# Side-chain swaps in a nanobody designed against an EVE domain protein

The target was an EVE domain-containing protein from Gammaproteobacteria: MAVWLLKTEPGEFSIDDLAERGSDGEPWNGIRNYQARNFLREMQVGDLVLIYHSACATPGIVGLAEVIRDAYPDPDALNPESRYFDPKSHADNIRWSLIDVRFLQKYSAPLSLKAIKAEPSLGEMKLVNSSRLSVSPVTEAEYQTLCSLLHVDAMGNALD

The starting binder was a nanobody of 123 residues: QVQLQESGGGLVQAGSSLRLACAATGSIGILDFMGWYRQAPGKQRGMVAIIFNTGSTYYADSVKGRFTISRDNAKNTVYLQMNSLKPEDTATYYCHAIDFGGGVSRKDRAYYWGQGTQVTVSS

Computed backbone of the complex, before any changes:
């Protein structure tokens, strides 16, 4: 079981919007960075996903989701009316991928980017070092530290 | 504006086949995501099969090898061929579609559900 982080702008699609999808889950489309796409292709069903709110007043980790469908071709790549259209993609070679995620938890106290940057053991986290990536891996050690700071167990349940 | 019209449900004996169809009507282009979900009484709605405008398909484990999803993009219609039906397949089958609206924003996305069609498989 691996852990990943997905960035989203809450004004576009928030943790609450994901929660409203319930068990149906949500296709996470629109990824157009090669490194991010390669990370999507590494994901497996059952992997955990931290949801990070960007481009807002208090950027931070706000919740937990799980991967419910492995990477598959992003249908927007072939749609000329999409802002994510890719004229180099063709029906037999779609260059971009997405995965589906399902809501698990909304954290009662989000973990701000400021707090993450203040923690020395998270200094090598890709969220900190590669801030332009919207999809990134989270190591087991980083995830344990994040869960400690959030006061949750590995499945996002609050600790006593 | 988009409406999903299901057809093909009914009462059949175990081992029989059924073919469901769902036509999307309205002022839209090709829907990015179409599929079938089912709900038995007292259970949560679950994915049965989905198909994208790219042709990629996904199936629930319980129907793999027995059900086949296909689509006709020119007609915005999705089909579910259900073979070797079992009493456990008894449910209301809902057509589902997602229009990404060319983006990732919640305000541009549209989620559509059909009214459902009953499939009953008797032993």
């Amino acid at each position: 079981m691996a852990v990943w982080l997905l960035k989203t702008e809450p004004g576009e699609f928030s943790i609450d919007d994901l929660a409203e999808r319930g068990s149906d889950g949500e296709p996470w489309n629109g990824i157009r960075n090669y490194q991010a796409r390669n990370f999507l292709r590494e994901m497996q069903v059952g992997d955990l996903v931290l949801i990070y709110h960007s481009a807002c007043a208090t950027p931070g980790i706000v919740g937990l989701a799980e991967v419910i469908r492995d990477a598959y071709p992003d249908p927007d790549a072939l749609n000329p009316e999409s802002r994510y259209f890719d004229p180099k993609s063709h029906a037999d070679n779609i260059r971009w991928s997405l995965i589906d995620v399902r809501f698990l938890q909304k954290y009662s106290a989000p973990l701000s980017l400021k707090a993450i940057k203040a923690e020395p053991s998270l200094g090598e986290m890709k969220l900190v070092n590669s801030s332009r990536l919207s999809v990134s891996p989270v190591t087991e050690a980083e995830y344990q530290t994040l869960c400690s700071l959030l006061h949750v167990d590995a499945m996002g349940n609050a600790l006593d | 504006q988009v409406q999903l019209q299901e057809s093909g449900g009914g009462l059949v004996q175990a081992g029989s086949s059924l073919r469901l169809a769902c036509a999307a009507t309205g002022s839209i282009g090709i829907l990015d995501f179409m599929g079938w979900y089912r709900q038995a009484p007292g259970k949560q709605r679950g994915m049965v099969a989905i198909i994208f405008n790219t042709g990629s398909t996904y199936y629930a484990d319980s129907v793999k090898g027995r059900f086949t999803i296909s689509r006709d993009n020119a007609k915005n219609t999705v089909y579910l061929q259900m073979n070797s039906l079992k009493p456990e397949d008894t449910a209301t089958y809902y057509c589902h579609a997602i229009d990404f609206g060319g983006g990732v924003s919640r305000k541009d996305r549209a989620y559509y559900w059909g009214q459902g069609t009953q499939v009953t498989v008797s032993s």

The site on the target consisted mostly of loops. It offered acidic side chains (E12, D24, E26, D76), arginines (R21, R69, R83), the amide of N29, and rings suited to nonpolar contact (P27, Y72, P75). Numbering ran sequentially along each chain, without an antibody scheme.

Every structure and binding outcome here came from computation rather than experiment. Each variant was compared with the parent sequence, meaning the best design up to that point.

## 1. F52V

Binder F52, in CDR2, lay against target Y72. The swap to valine was expected to strengthen the complex greatly, and it was carried forward. V52 still touched Y72, so the contacts alone did not explain the gain. A smaller side chain may have let the loop settle more comfortably.

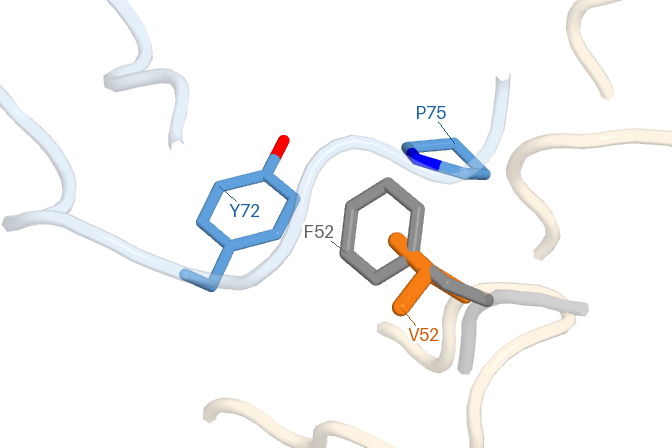
F52V is shown with the old side chain in gray, the new one in orange, and target Y72 and P75 in blue. The close-ups each come from a single predicted structure, whose polar contacts are dashed; some don't hold up in repeat predictions, and the text doesn't count them.

## 2. S105Y

Binder S105, in CDR3, touched target E12. The tyrosine variant was predicted to bind far less tightly than the parent sequence and was dropped. It could not be placed reliably on the target, perhaps because the loop had no room for a ring.

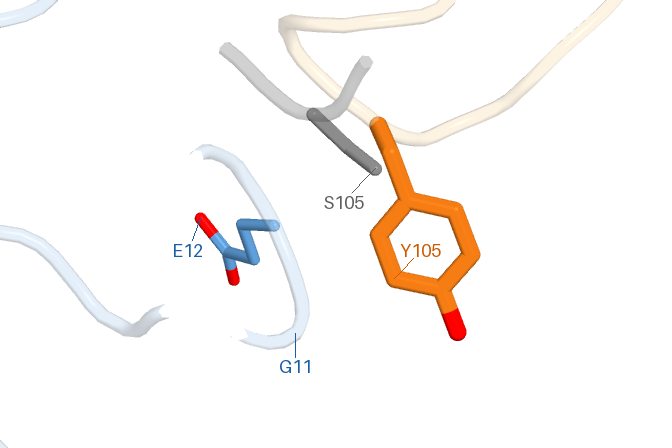
S105Y is shown beside target G11 and E12.

## 3. F33T

Binder F33, in CDR1, rested on target P27. With threonine there, predicted affinity fell, and the parent stood. T33 made no consistent contact, and binder H96 lost its hydrogen bond to target R21. Binder V52 and F100 newly reached target P75 and L98, respectively, but apparently could not make up for the missing ring.

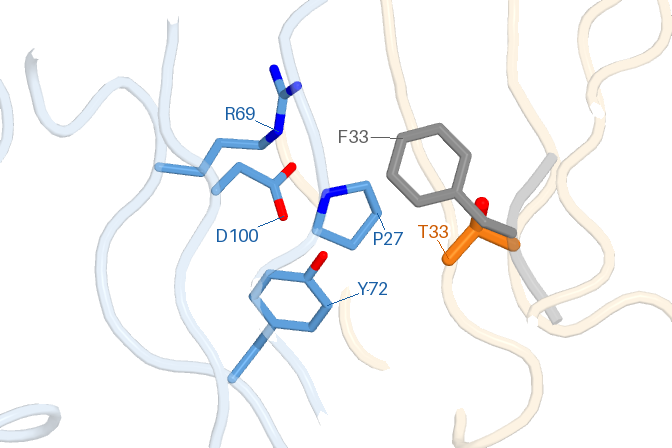
F33T is shown with target P27, R69, Y72 and D100.

## 4. Y111I

Binder Y111, in CDR3, lay against target R21 and E26 and hydrogen-bonded to the latter. The isoleucine variant was modelled as much the weaker binder and was discarded. No dependable binding arrangement emerged, plausibly because this shorter, nonpolar side chain could not bond to the glutamate.

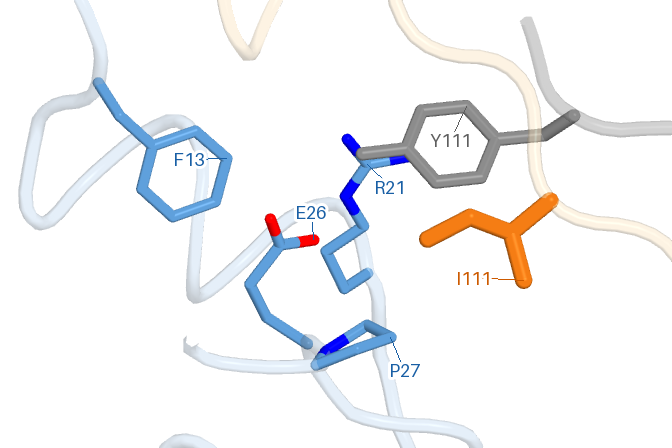
Y111I is shown among target F13, R21, E26 and P27.

## 5. V52P

Binder V52 contacted target Y72. The swap to proline was expected to weaken the complex, so valine stayed. P52 still met Y72, and contacts appeared elsewhere, including binder T54 with target P73. These did not account for the loss, though proline's constrained backbone may have strained CDR2.

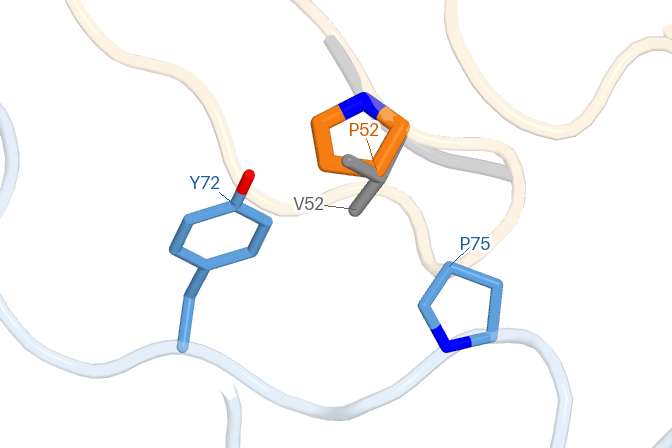
V52P is shown next to target Y72 and P75.

## 6. F33S

Serine replaced binder F33, the ring resting on target P27. This variant was predicted to bind far less tightly than the parent sequence and was set aside. Its position on the target was uncertain. Together with the threonine result, this suggested that a small polar group could not replace an aromatic face against proline.

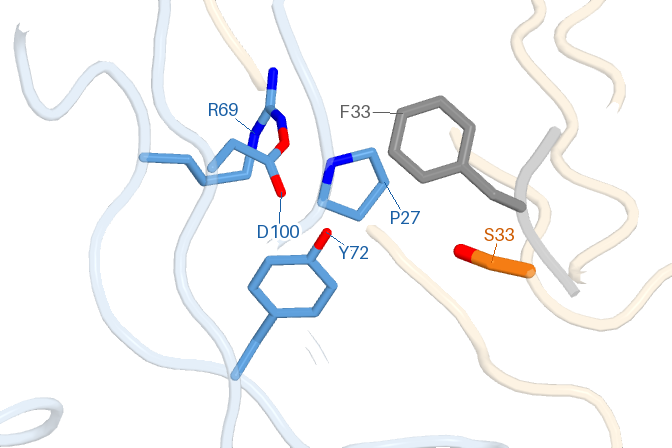
F33S is shown with target P27, R69, Y72 and D100.

## 7. T54S

Binder T54, in CDR2, touched target P75 and I94. With serine there, computed affinity fell sharply, and threonine was retained. The model gave no trustworthy complex. Serine lacks only a methyl group, which probably mattered for filling the space beside those nonpolar residues or for shaping the loop.

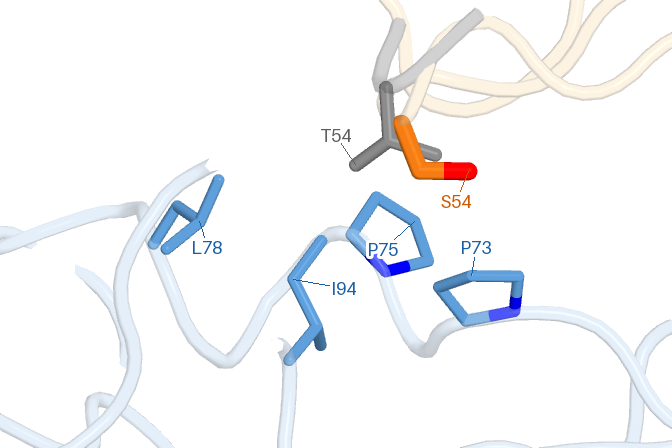
T54S is laid onto the parent's pose, near target P73, P75, L78 and I94.

## 8. G102S

The backbone of binder G102, in CDR3, hydrogen-bonded to target S82 and to the backbone of target R83. The serine variant was modelled as the weaker binder and was not kept. The R83 bond survived and binder R106 gained a salt bridge to target E26, but the S82 bond disappeared. Glycine may have allowed a turn that serine adopted less easily.

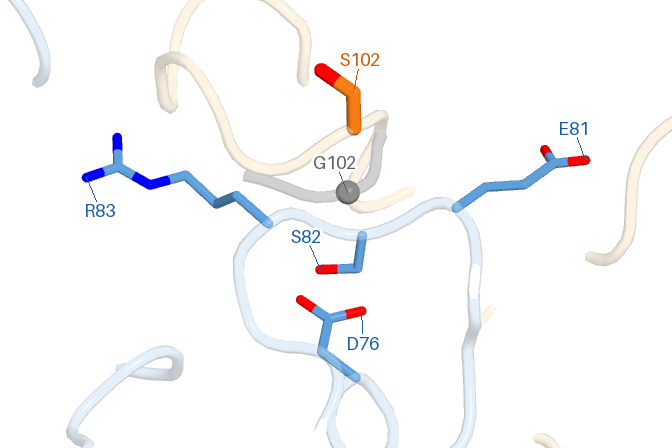
G102S is shown beside target D76, E81, S82 and R83.

## 9. Y111L

Leucine replaced binder Y111, which touched target R21 and hydrogen-bonded to target E26. The swap was expected to weaken the complex greatly and was dropped. As with isoleucine, no reliable placement resulted, suggesting that hydrophobic bulk was insufficient here however it was branched.

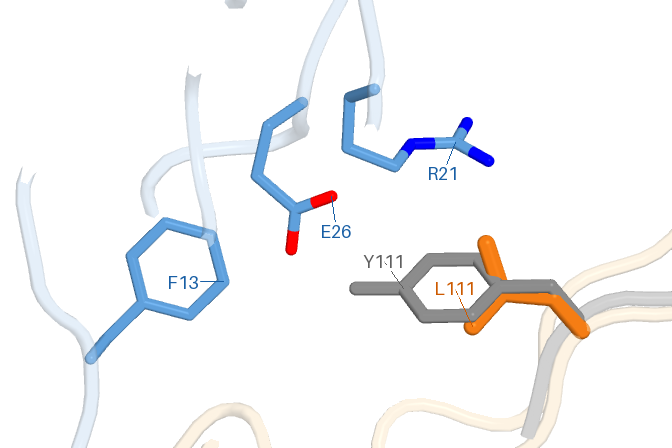
Y111L is laid onto the parent's pose, with target F13, R21 and E26.

## 10. F100L

Binder F100, in CDR3, sat among target P27, N29 and P75. The leucine variant was predicted to bind far less tightly than the parent sequence, so phenylalanine stayed. Its new contacts could not be assigned with confidence. The broad ring probably spanned separate stretches of the target in a way leucine could not.

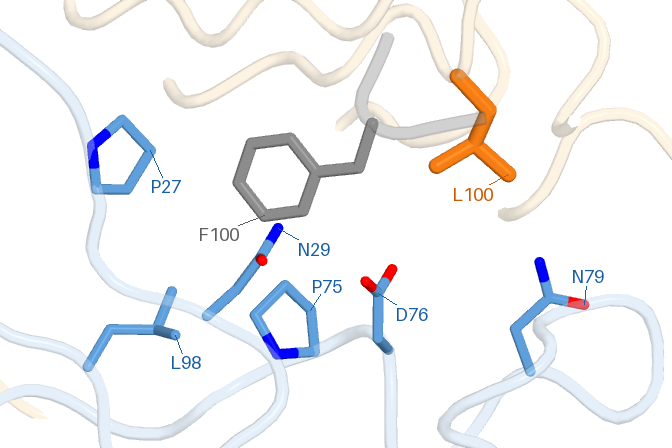
F100L is shown amid target P27, N29, P75, D76, N79 and L98.

## 11. R109K

Binder R109, in CDR3, lay along target E26 and formed a salt bridge with it, while hydrogen-bonding to target N29 and the P27 backbone. With lysine there, predicted affinity fell, and arginine was retained. K109 preserved the polar bonds but lost the close packing against E26, while binder K107 gained contact with target E12. Arginine's flat guanidinium group seemed to supply fit as well as charge.

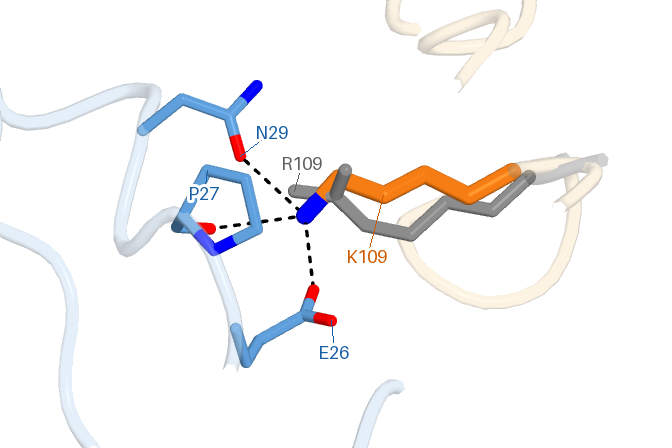
R109K is shown with target E26, P27 and N29.

## 12. D32L

Binder D32, in CDR1, sat close to another negative charge, target D76. The leucine variant was modelled as by far the weaker binder and was discarded. L32 touched target N79, and other contacts shifted: binder V52 traded target Y72 for P75, and binder T54 left target P75 and I94. Removing the apparent repulsion may have cost more by unsettling CDR2 than it saved.

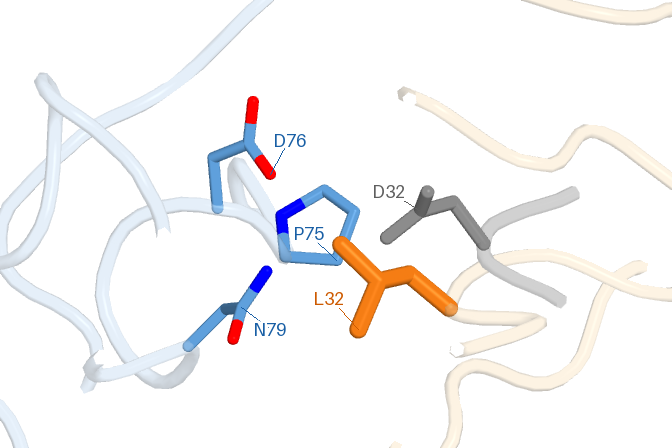
D32L is shown near target P75, D76 and N79.

## 13. Y111R

Arginine replaced binder Y111, which lay against target R21 and E26 and hydrogen-bonded to the glutamate. The swap was expected to strengthen the complex, and it joined F52V in the parent sequence. R111 formed a salt bridge with E26 and still touched R21, so the attraction probably outweighed the nearby like charge. Elsewhere, binder D32 and V52 gained contact with target P75, and binder F100 with target L98, while binder R109 lost its packing against E26.

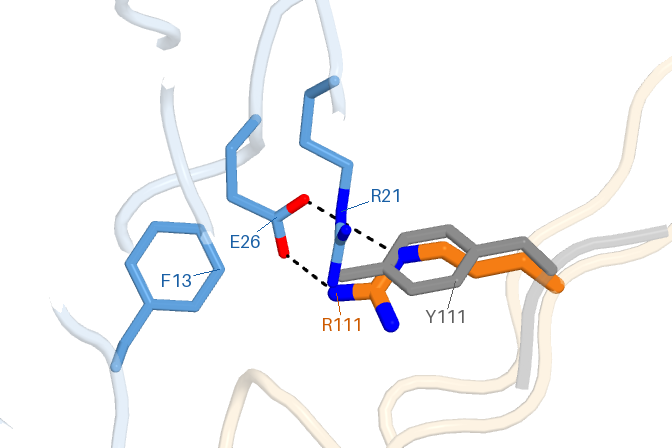
Y111R is shown with target F13, R21 and E26.

## 14. V52F

Binder V52, now touching target Y72 and P75, was returned to phenylalanine. This variant was predicted to bind far less tightly than the parent sequence and was dropped. No convincing complex emerged. The result agreed with the first swap and supported the inference that a large ring crowded this spot.

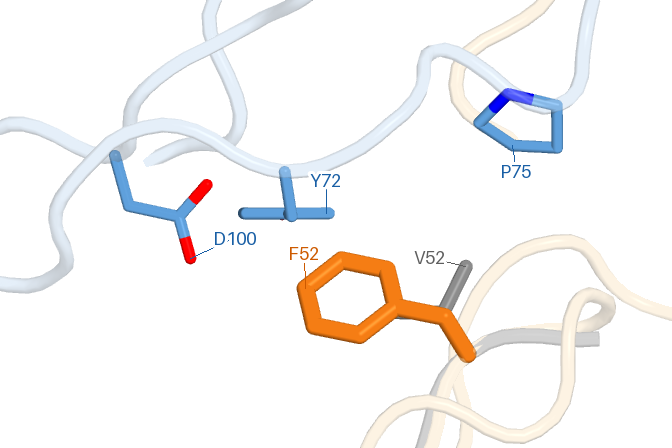
V52F is laid onto the parent's pose, near target Y72, P75 and D100.

## 15. Y58F

Binder Y58, in CDR2, rested against target R69 and Y72 and, in this parent, hydrogen-bonded to the backbone of target D70. With phenylalanine there, predicted affinity rose, and the swap was carried forward. F58 kept the ring contacts without the hydrogen bond. The contacts left the gain unexplained, although the bond may not have repaid the cost of stripping water from the hydroxyl.

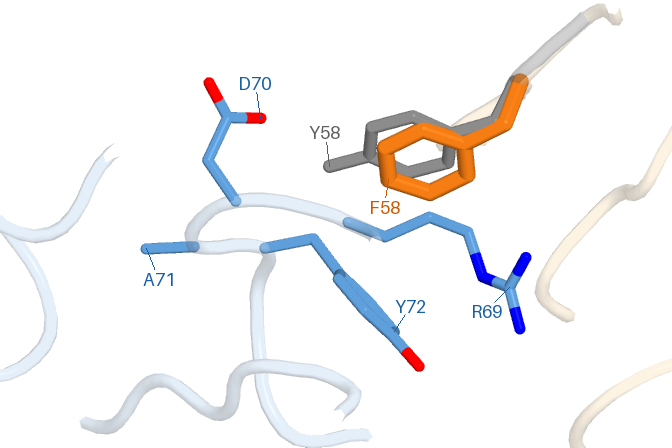
Y58F is shown beside target R69, D70, A71 and Y72.

## 16. R111N

Binder R111 touched target R21 and formed a salt bridge with target E26. The asparagine variant was modelled as much the weaker binder, so arginine stayed. It had no well-defined position on the target. Asparagine can donate hydrogen bonds, but it was probably too short to reach E26 as tyrosine and arginine had.

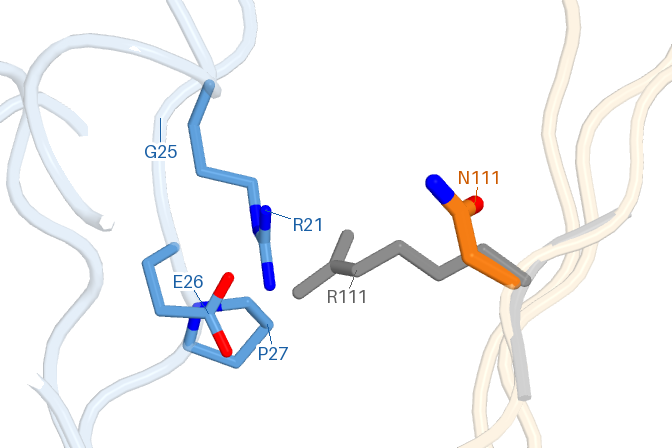
R111N is laid onto the parent's pose, with target R21, G25, E26 and P27.

## 17. S105W

Tryptophan replaced binder S105, which contacted target E12. The swap was expected to weaken the complex greatly and was not kept. As with tyrosine, the binding geometry was uncertain, again suggesting that this part of CDR3 could not accommodate a bulky aromatic group.

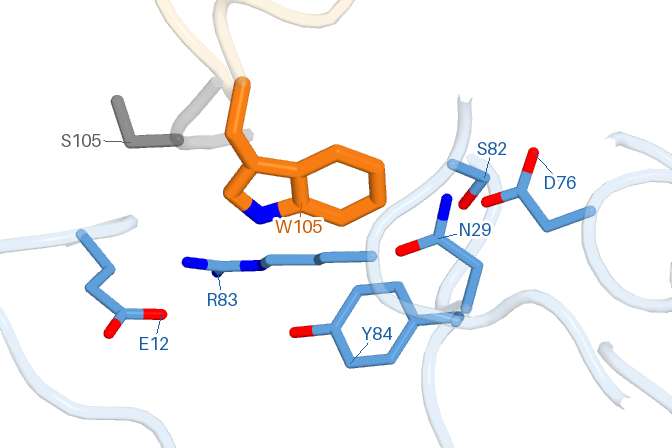
S105W is shown among target E12, N29, D76, S82, R83 and Y84.

## What the predictions favored

The best design carried F52V, Y58F and Y111R and was predicted to bind far better than the starting nanobody, with a confidently modelled interface.

Its sequence was: QVQLQESGGGLVQAGSSLRLACAATGSIGILDFMGWYRQAPGKQRGMVAIIVNTGSTFYADSVKGRFTISRDNAKNTVYLQMNSLKPEDTATYYCHAIDFGGGVSRKDRARYWGQGTQVTVSS

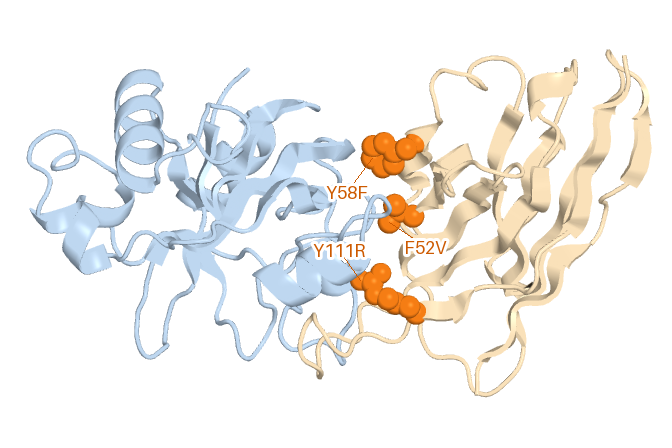
The final complex is shown with the target in pale blue, the binder in pale orange, and the side chains changed by F52V, Y58F and Y111R as orange spheres.

Around target E26, the predictions favored long hydrogen-bond donors, with arginine the best of those tried at binder positions 109 and 111. Against target P27, they favored the phenylalanine rings at binder positions 33 and 100. Along target R69, Y72, P75 and I94, they favored a closely fitted CDR2, with compact valine at 52, threonine at 54 and phenylalanine at 58. Within CDR3, they favored keeping G102 and S105 small.

The swaps to avoid, on these predictions, were bulky rings at binder positions 52 and 105, proline at 52, loss of the rings at 33 and 100, and short or purely nonpolar side chains at 111. Even conservative swaps such as T54S and R109K carried a predicted cost. Nearby like charges were a poor guide on their own, since the favored design held binder D32 beside target D76 and binder R111 beside target R21.